Designing a nanobody against a Sinorhizobium acetyltransferase

An aspartate sits in a loop of the target, its negative charge flanked by a cysteine and a leucine. That target is a histone acetyltransferase HPA2-related acetyltransferase from Sinorhizobium, possibly one domain of the full protein. The binder is a nanobody, a single antibody domain whose framework carries three variable loops, CDR1, CDR2 and CDR3.

Target sequence: MLDEGALPFGLVAHDGATYLGSALIIFCDLEERPQYAPWVAAVWVDADHRRRGIGRALVRRAAEATFDLGHDVAYLCALPEKRSFYEAFGWRRVEEDVGPHGLTVLTFSRGV

Starting nanobody: QVQLQESGGGSVQAGGSLTLSCAASGYTDNIYITGWFRQAPGKENEGVAAIFRKSGRTTYADSVKGRFTISRDNAKDTVYLRMNSLKPEDTAIYYCASKAWDDDLGDFAIYWGQGTQVTVSS

Here is the predicted structure of the unmutated complex.
């Protein structure tokens, strides 16, 4: 109990000295939905070095790290126009139009 | 869009206290949540505590509950981590990170500081 705090967790991607992006695994990423946990938060590198494959790799590694810590599902939230990116590699919609930005909650399950 | 700078690290004896600061600059009104993470030699990056900018709601890793307190001062755009009852196991580089709206991306992004070393000797 006292030593089970493996979250929050962070991953950073580099290509040599160039920062490419990061993904965080955190206990709460959407204050309006405390019932969903844990969360993957991911970012993109600026447009000059952006690659969609790097973003997928970071998000996939974050979800797998979540599963290695004993969770069966991971959550993320995204703008509606971004959700197809996540759906293309196995994330599924759970809820739409959450919070002031109208976010979509998606989930990814172990073994998918 | 947002720049973060940690400060307040150093060396202390076990049982001692330190307070870390994470000063934000740039588009700081866009910050949604700020957290502290730490990385010890040979270990994975570990989350420590986080705070929502507007509500002030906090979360803590079980390993630091009761010993560490995260707080913020939005007028100074600074988040603090007060660390009490420090143990050698708390030795790590401590990083702050913020999730913030990035106007150029039209989406949220995560911004990291450069890290500050905390060393706790027995």
């Amino acid at each position: 109990m006292l030593d089970e705090g493996a979250l929050p967790f962070g991953l950073v991607a580099h290509d040599g000295a160039t920062y490419l992006g990061s993904a965080l695994i955190i206990f709460c990423d959407l204050e309006e939905r405390p019932q969903y946990a844990p969360w993957v938060a991911a970012v993109w590198v600026d447009a000059d070095h952006r690659r969609r494959g790097i973003g997928r790799a970071l998000v996939r590694r974050a979800a797998e790290a979540t599963f290695d810590l004993g969770h069966d599902v991971a959550y993320l939230c995204a703008l509606p126009e971004k959700r197809s990116f996540y759906e293309a590699f196995g994330w599924r919609r759970v809820e739409e139009d959450v919070g002031p930005h109208g976010l979509t909650v998606l989930t990814f399950s172990r073994g998918v | 869009q947002v720049q973060l700078q940690e400060s307040g690290g150093g060396s202390v004896q076990a049982g001692g206290s330190l307070t870390l600061s994470c000063a934000a600059s740039g588009y700081t009104d866009n910050i949604y949540i700020t957290g502290w993470f730490r990385q010890a030699p040979g270990k994975e990056n570990e989350g420590v505590a986080a705070i929502f900018r507007k509500s002030g709601r906090t979360t803590y890793a079980d390993s630091v509950k009761g010993r560490f307190t995260i707080s913020r001062d939005n007028a100074k755009d600074t988040v603090y981590l007060r660390m009490n009852s420090l143990k050698p196991e708390d030795t790590a580089i401590y990083y702050c990170a913020s999730k913030a709206w990035d106007d150029d991306l039209g989406d949220f992004a995560i911004y990291w500081g450069q890290g500050t070393q905390v060393t706790v000797s027995s």

All structures and binding outcomes here come from a structure prediction model, and none is measured. Residues are numbered sequentially along each chain, not by an antibody scheme. In each round a script changes the working design, the best nanobody so far, and the result is compared with it.

Problem 1. The model cannot place the starting nanobody reliably, so its I33, in CDR1, has no known contacts. What does I33L do?

Solution. Predicted binding is stronger, and the change is kept. L33 lies at the edge of contact with target I26 and D29. Leucine branches farther from the backbone than isoleucine, which may suit this spot.

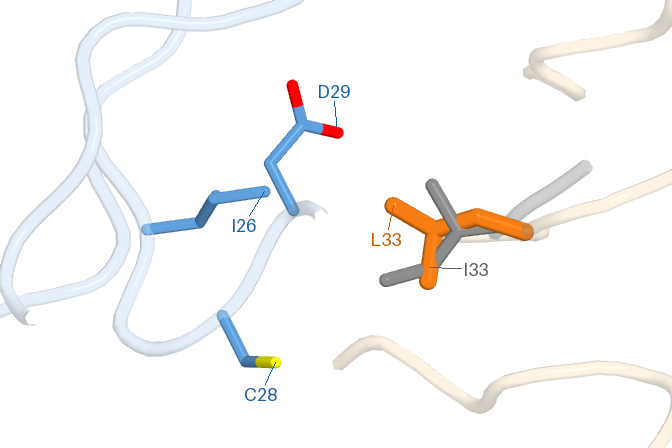
I33L near target I26, C28 and D29, with the old side chain gray, the new one orange and target residues blue. The close-ups each come from a single predicted structure, whose polar contacts are dashed; the discussion ignores those that don't recur across predictions.

Problem 2. Binder Y32 hydrogen-bonds to the backbone of target D29 and E31, while binder A50, in CDR2, has no steady partner. How do Y32K and A50T fare together?

Solution. The nanobody is predicted to bind far more tightly, and both changes carry forward. K32 keeps the backbone bond to target D29 and adds a salt bridge to its side chain, while T50 only grazes target I26. Binder L33 now rests against I26, and framework residues F37 and N45 engage target G10. The charge pair is a plausible cause, though this round cannot separate the two changes.

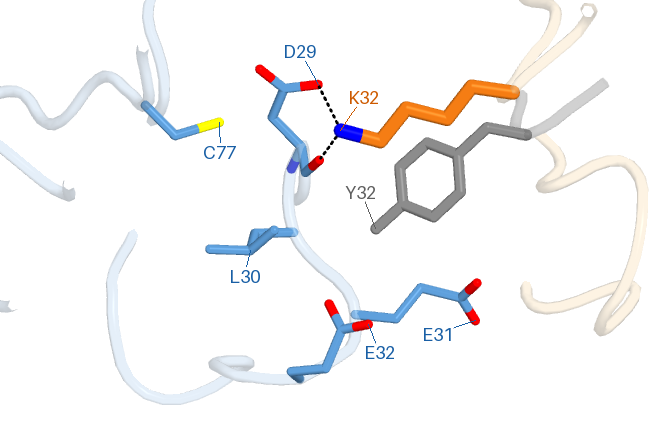
Y32K beside target D29, L30, E31, E32 and C77.

Problem 3. Binder T59, in CDR2, lies against target F27, and binder F108, in CDR3, against target H101. What follows from T59V with F108L?

Solution. Predicted binding is much weaker, so neither is kept. V59 still meets F27, but L108 leaves H101 and only brushes target V43 and L103. Losing the contact between rings is the likelier cause, although neither change is tested alone.

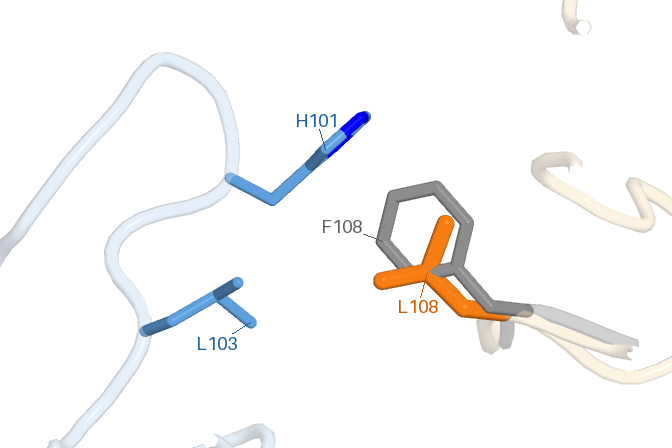
F108L with target H101 and L103.

Problem 4. Binder F52, in CDR2, covers target C28, D29 and E31. What is the effect of F52L?

Solution. The variant is predicted to bind worse, and F52 stays. Leucine retains C28 and E31 but loses D29, suggesting that it covers this loop less well than a flat ring.

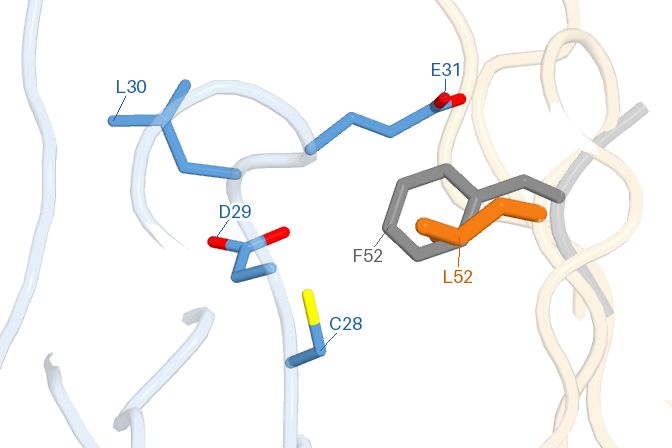
F52L against target C28, D29, L30 and E31.

Problem 5. Binder L33 contacts target I26. Binder D107, in CDR3, rests on target L79 and forms a salt bridge with K82. What happens with L33I and D107G?

Solution. By the model, this nanobody is far less likely to bind, and it is dropped. I33 only skims target I26 and C28, while G107 loses the salt bridge and hardly reaches L79. Packing on target G10 and A23 also goes. Both changes may contribute, since one reverses round 1 and the other removes a charge pair.

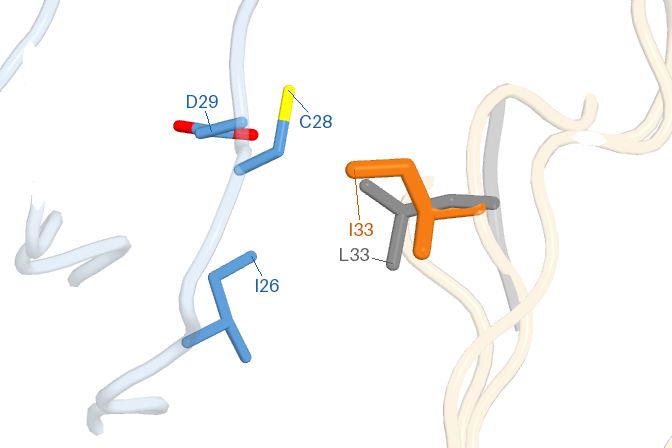
L33I near target I26, C28 and D29.

Problem 6. Binder K99, in CDR3, lies against target D29 and A41 and forms a salt bridge with D29. How does K99R compare?

Solution. It is predicted to bind better and joins the working design. R99 keeps the salt bridge and the A41 contact. Binder K32 takes over the packing against D29, and binder F37 leaves target G10. Arginine's broad charged group may make it easier for two positive side chains to share one aspartate.

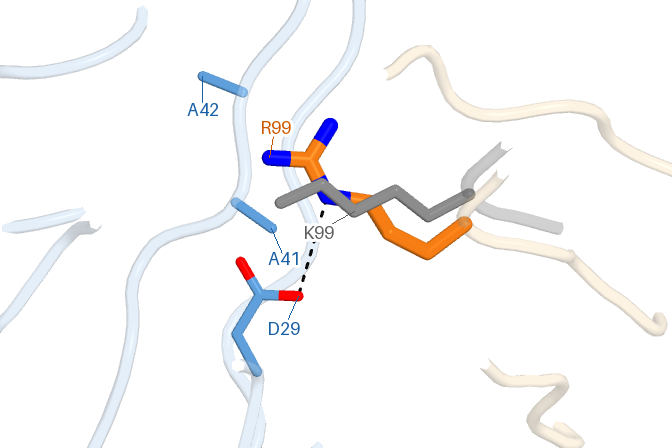
K99R with target D29, A41 and A42.

Problem 7. Binder L33 sits on target I26, and binder T59 on target F27. What comes of L33F with T59N?

Solution. Predicted binding is about the same, and the working design stands. F33 reaches target L24, I26 and D29, N59 holds F27, and binder R57 gains a salt bridge with target E31. Binder K32 stops packing against D29, so gains and losses may cancel.

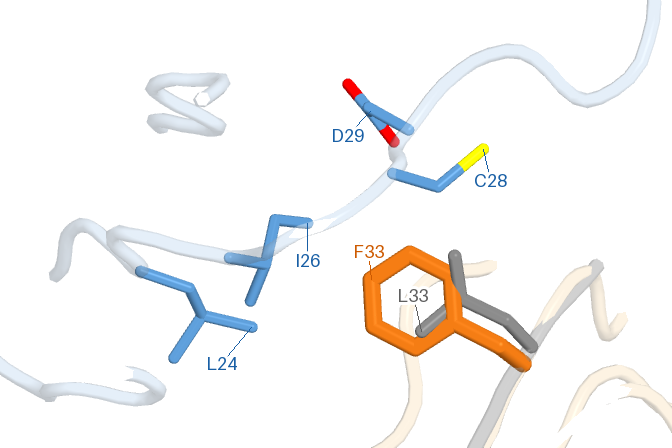
L33F among target L24, I26, C28 and D29.

Problem 8. With binder L33 touching target I26, what does L33V do?

Solution. The nanobody is predicted to bind more weakly, so leucine remains. V33 makes no steady contact with the target, probably because it is too short to reach I26.

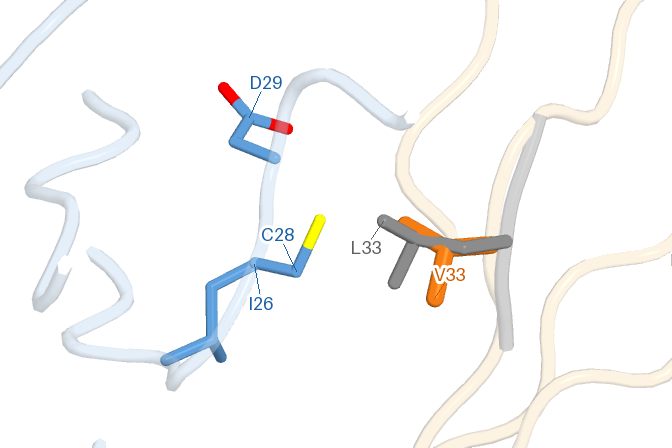
L33V with target I26, C28 and D29.

Problem 9. Binder I110, in CDR3, nestles among target A23, L24, A42 and V43, all in strands. How does I110P fare?

Solution. Predicted binding is weaker, and the change is discarded. Proline trades that hydrophobic patch for target W44. Contacts shift elsewhere too, with binder K32 and L33 losing their packing on target D29 and I26. Proline's compact ring probably fills the patch poorly and may reshape CDR3.

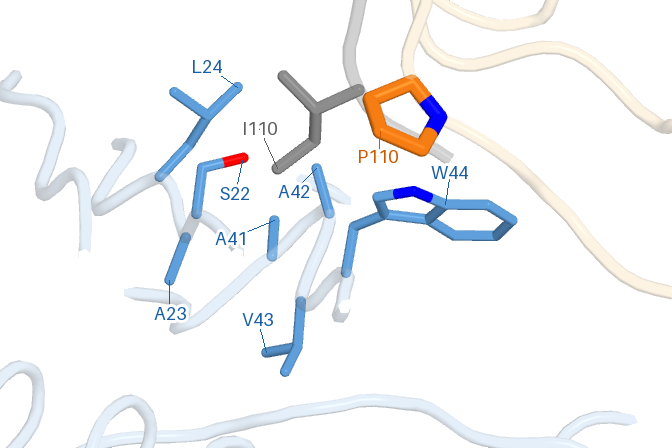
I110P near target A23, L24, A42, V43 and W44.

Problem 10. Binder F52 now contacts target C28 and E31, and binder A109 grazes target V43. What results from F52L with A109G?

Solution. Predicted binding is essentially unchanged, and neither is adopted. Both positions keep their contacts, while binder F37, I110 and W112 add packing and N45 loses a hydrogen bond. F52L alone was unfavorable in round 4. Either G109 or the intervening K99R might offset it, but the contacts do not settle this.

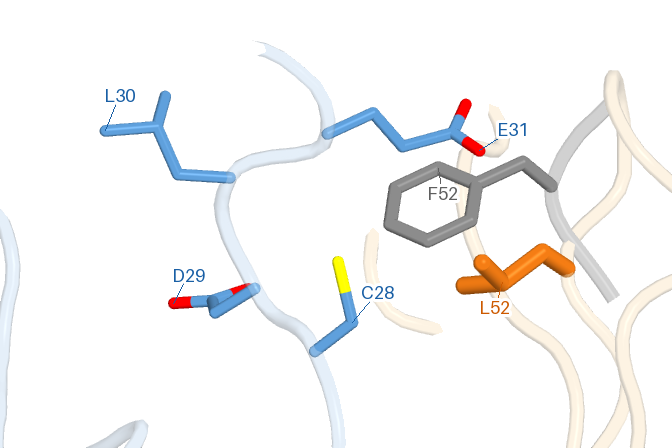
F52L beside target C28, D29, L30 and E31.

Problem 11. Binder L33 leans on target I26. What does L33F do by itself?

Solution. The variant is predicted to bind about equally well, so L33 stays. The ring again spans target L24, I26 and D29, and binder E44 gains a salt bridge with target R61. There seems to be room for a larger side chain, but more contacts need not mean stronger predicted binding.

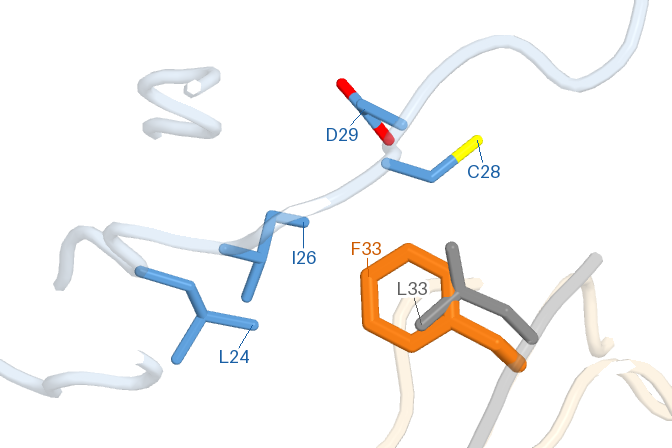
L33F with target L24, I26, C28 and D29.

Problem 12. Binder D107 touches target L79 and pairs with K82, while binder F108 meets target H101. How do D107K and F108L fare?

Solution. The model makes this nanobody less likely to bind, and both changes are dropped. The salt bridge and the ring contact give way to glancing contacts, and binder K32, L33 and I110 lose some packing. A lysine near target K82 may also be repelled, though the cost cannot be divided between the changes.

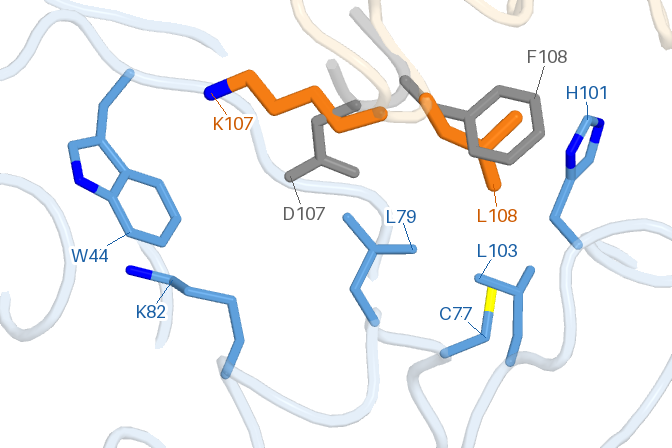
F108L and D107K near target W44, C77, L79, K82, H101 and L103.

Problem 13. Binder T59 rests on target F27. What is the effect of T59N alone?

Solution. Predicted binding hardly moves, and T59 is retained. Asparagine also lies against F27, which suggests that this contact does not depend on threonine's shape.

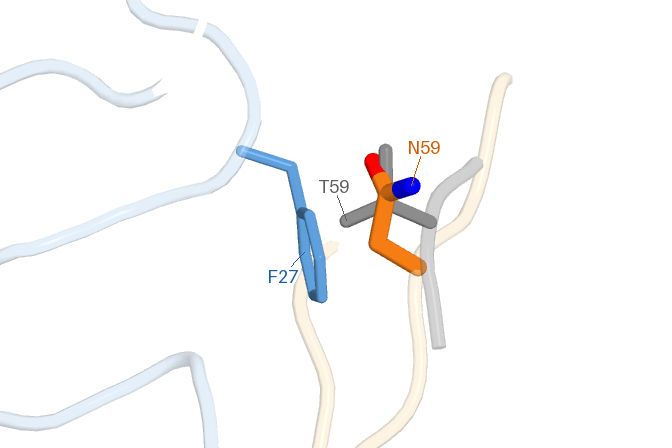
T59N beside target F27.

Problem 14. Binder D107 has target L79 as a packing partner and K82 as a charge partner. What follows from D107I?

Solution. The nanobody is predicted to bind worse, so aspartate stays. I107 only brushes target V43 and L79, and binder W101 also loses L79. With this position changed alone, the missing salt bridge is a likely cause, and new packing elsewhere does not make up for it.

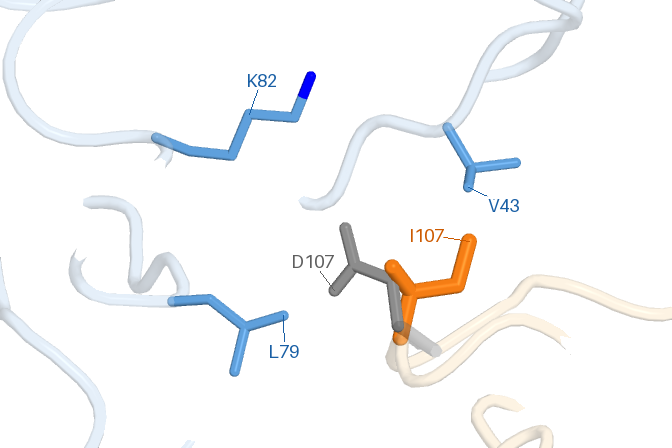
D107I with target V43, L79 and K82.

Problem 15. Binder T50 scarcely reaches target I26. What happens with T50Y?

Solution. Predicted binding is weaker, and T50 remains. Tyrosine lies against target P8 and I26 and hydrogen-bonds to the backbone of F27 and C28. However, binder K32 and L33 lose their packing on target D29 and I26. The large ring may make its own contacts by displacing more useful ones.

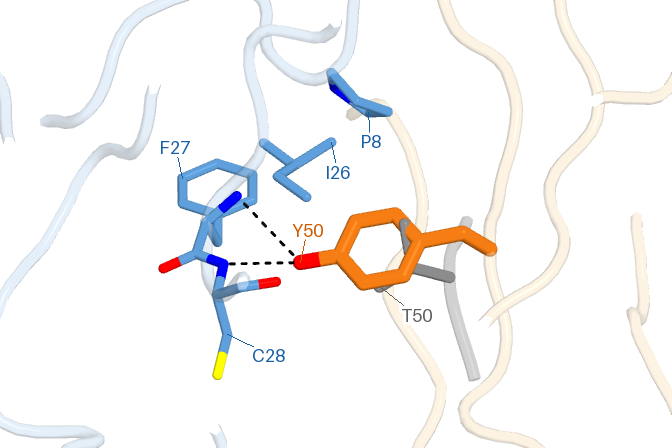
T50Y among target P8, I26, F27 and C28.

Problem 16. Binder G106, in CDR3, is in marginal contact with target L79. What does G106E do?

Solution. The variant is about as likely to bind, by the model, and is not kept. E106 is just as marginal, so the added charge probably finds no partner.

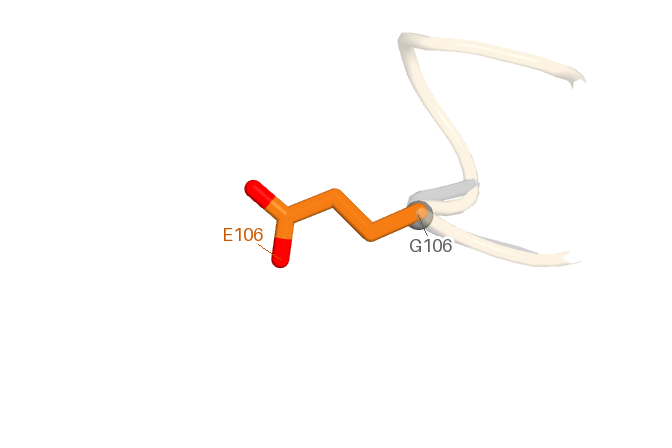
G106E, with no target residue close enough to be drawn.

Problem 17. Binder T59 contacts target F27. How does T59W compare?

Solution. Predicted binding stays about level, and the working design is unchanged. Tryptophan touches target C28 as well as F27. This position appears to accept very different sizes without rewarding the extra surface.

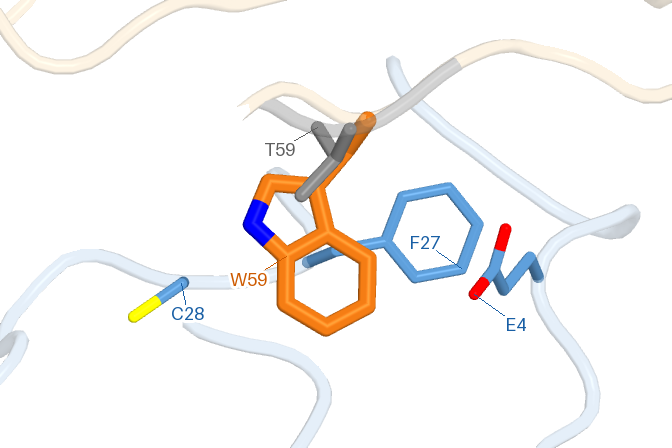
T59W near target E4, F27 and C28.

Problem 18. Binder F52 lies across target C28 and E31. What results from F52W?

Solution. It is predicted to bind more weakly and is set aside. W52 keeps both contacts and adds target D29, while binder N45 loses its hydrogen bond to target G10. That bond also disappears in neutral rounds, so the contacts give no clear explanation. The larger ring may simply fit less well.

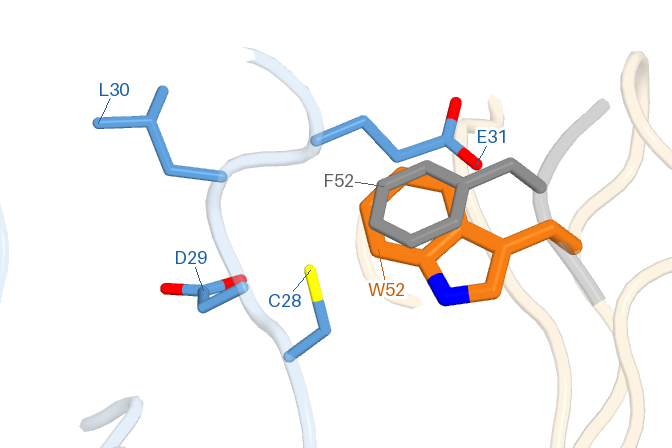
F52W against target C28, D29, L30 and E31.

Problem 19. Binder K32 holds target D29 through a backbone hydrogen bond, packing and a salt bridge. What is the effect of K32Q?

Solution. Predicted binding is far weaker, and lysine stays. Glutamine keeps only the backbone bond, and binder L33 loses its packing on target I26. This single change points to the positive charge as the important feature, supporting the reading of round 2.

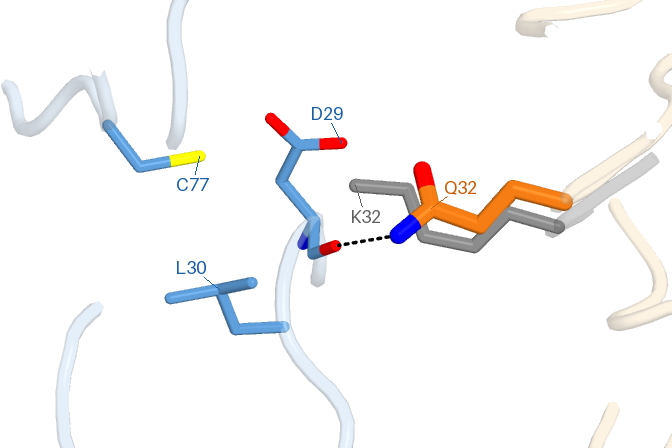
K32Q with target D29, L30 and C77.

The best design overall is the working design from round 6, carrying Y32K, I33L, A50T and K99R. It is predicted to bind far better than the start, with moderate confidence in the modelled interface.

Final nanobody: QVQLQESGGGSVQAGGSLTLSCAASGYTDNIKLTGWFRQAPGKENEGVATIFRKSGRTTYADSVKGRFTISRDNAKDTVYLRMNSLKPEDTAIYYCASRAWDDDLGDFAIYWGQGTQVTVSS

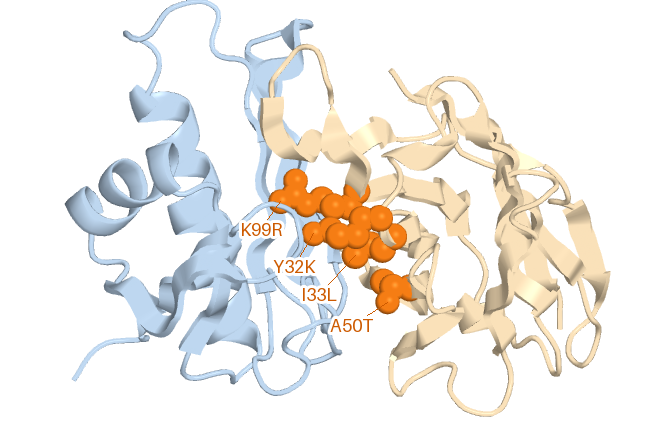
The whole final complex, with the target pale blue, the binder pale orange and side chains that differ from the start as orange spheres.

The predictions favor positive charge around target D29, supplied by lysine at binder position 32 and arginine at 99, along with an aspartate at 107 facing target K82. They also favor well-fitted hydrophobic side chains: leucine or phenylalanine at binder 33 against target I26, phenylalanine at 52 over target C28 and E31, and isoleucine at 110 on the strand patch. Binder F108 against target H101 looks worth keeping, though it is only ever changed alongside another residue. Framework residues F37, N45, G47 and W112 also line the interface but are untested.

Binder positions 59 and 106 tolerate the single changes tried. The predictions argue against removing the charge at 32 or 107, and against valine or isoleucine at 33, proline at 110, tyrosine at 50 and tryptophan at 52, even where a bigger side chain touches more of the target.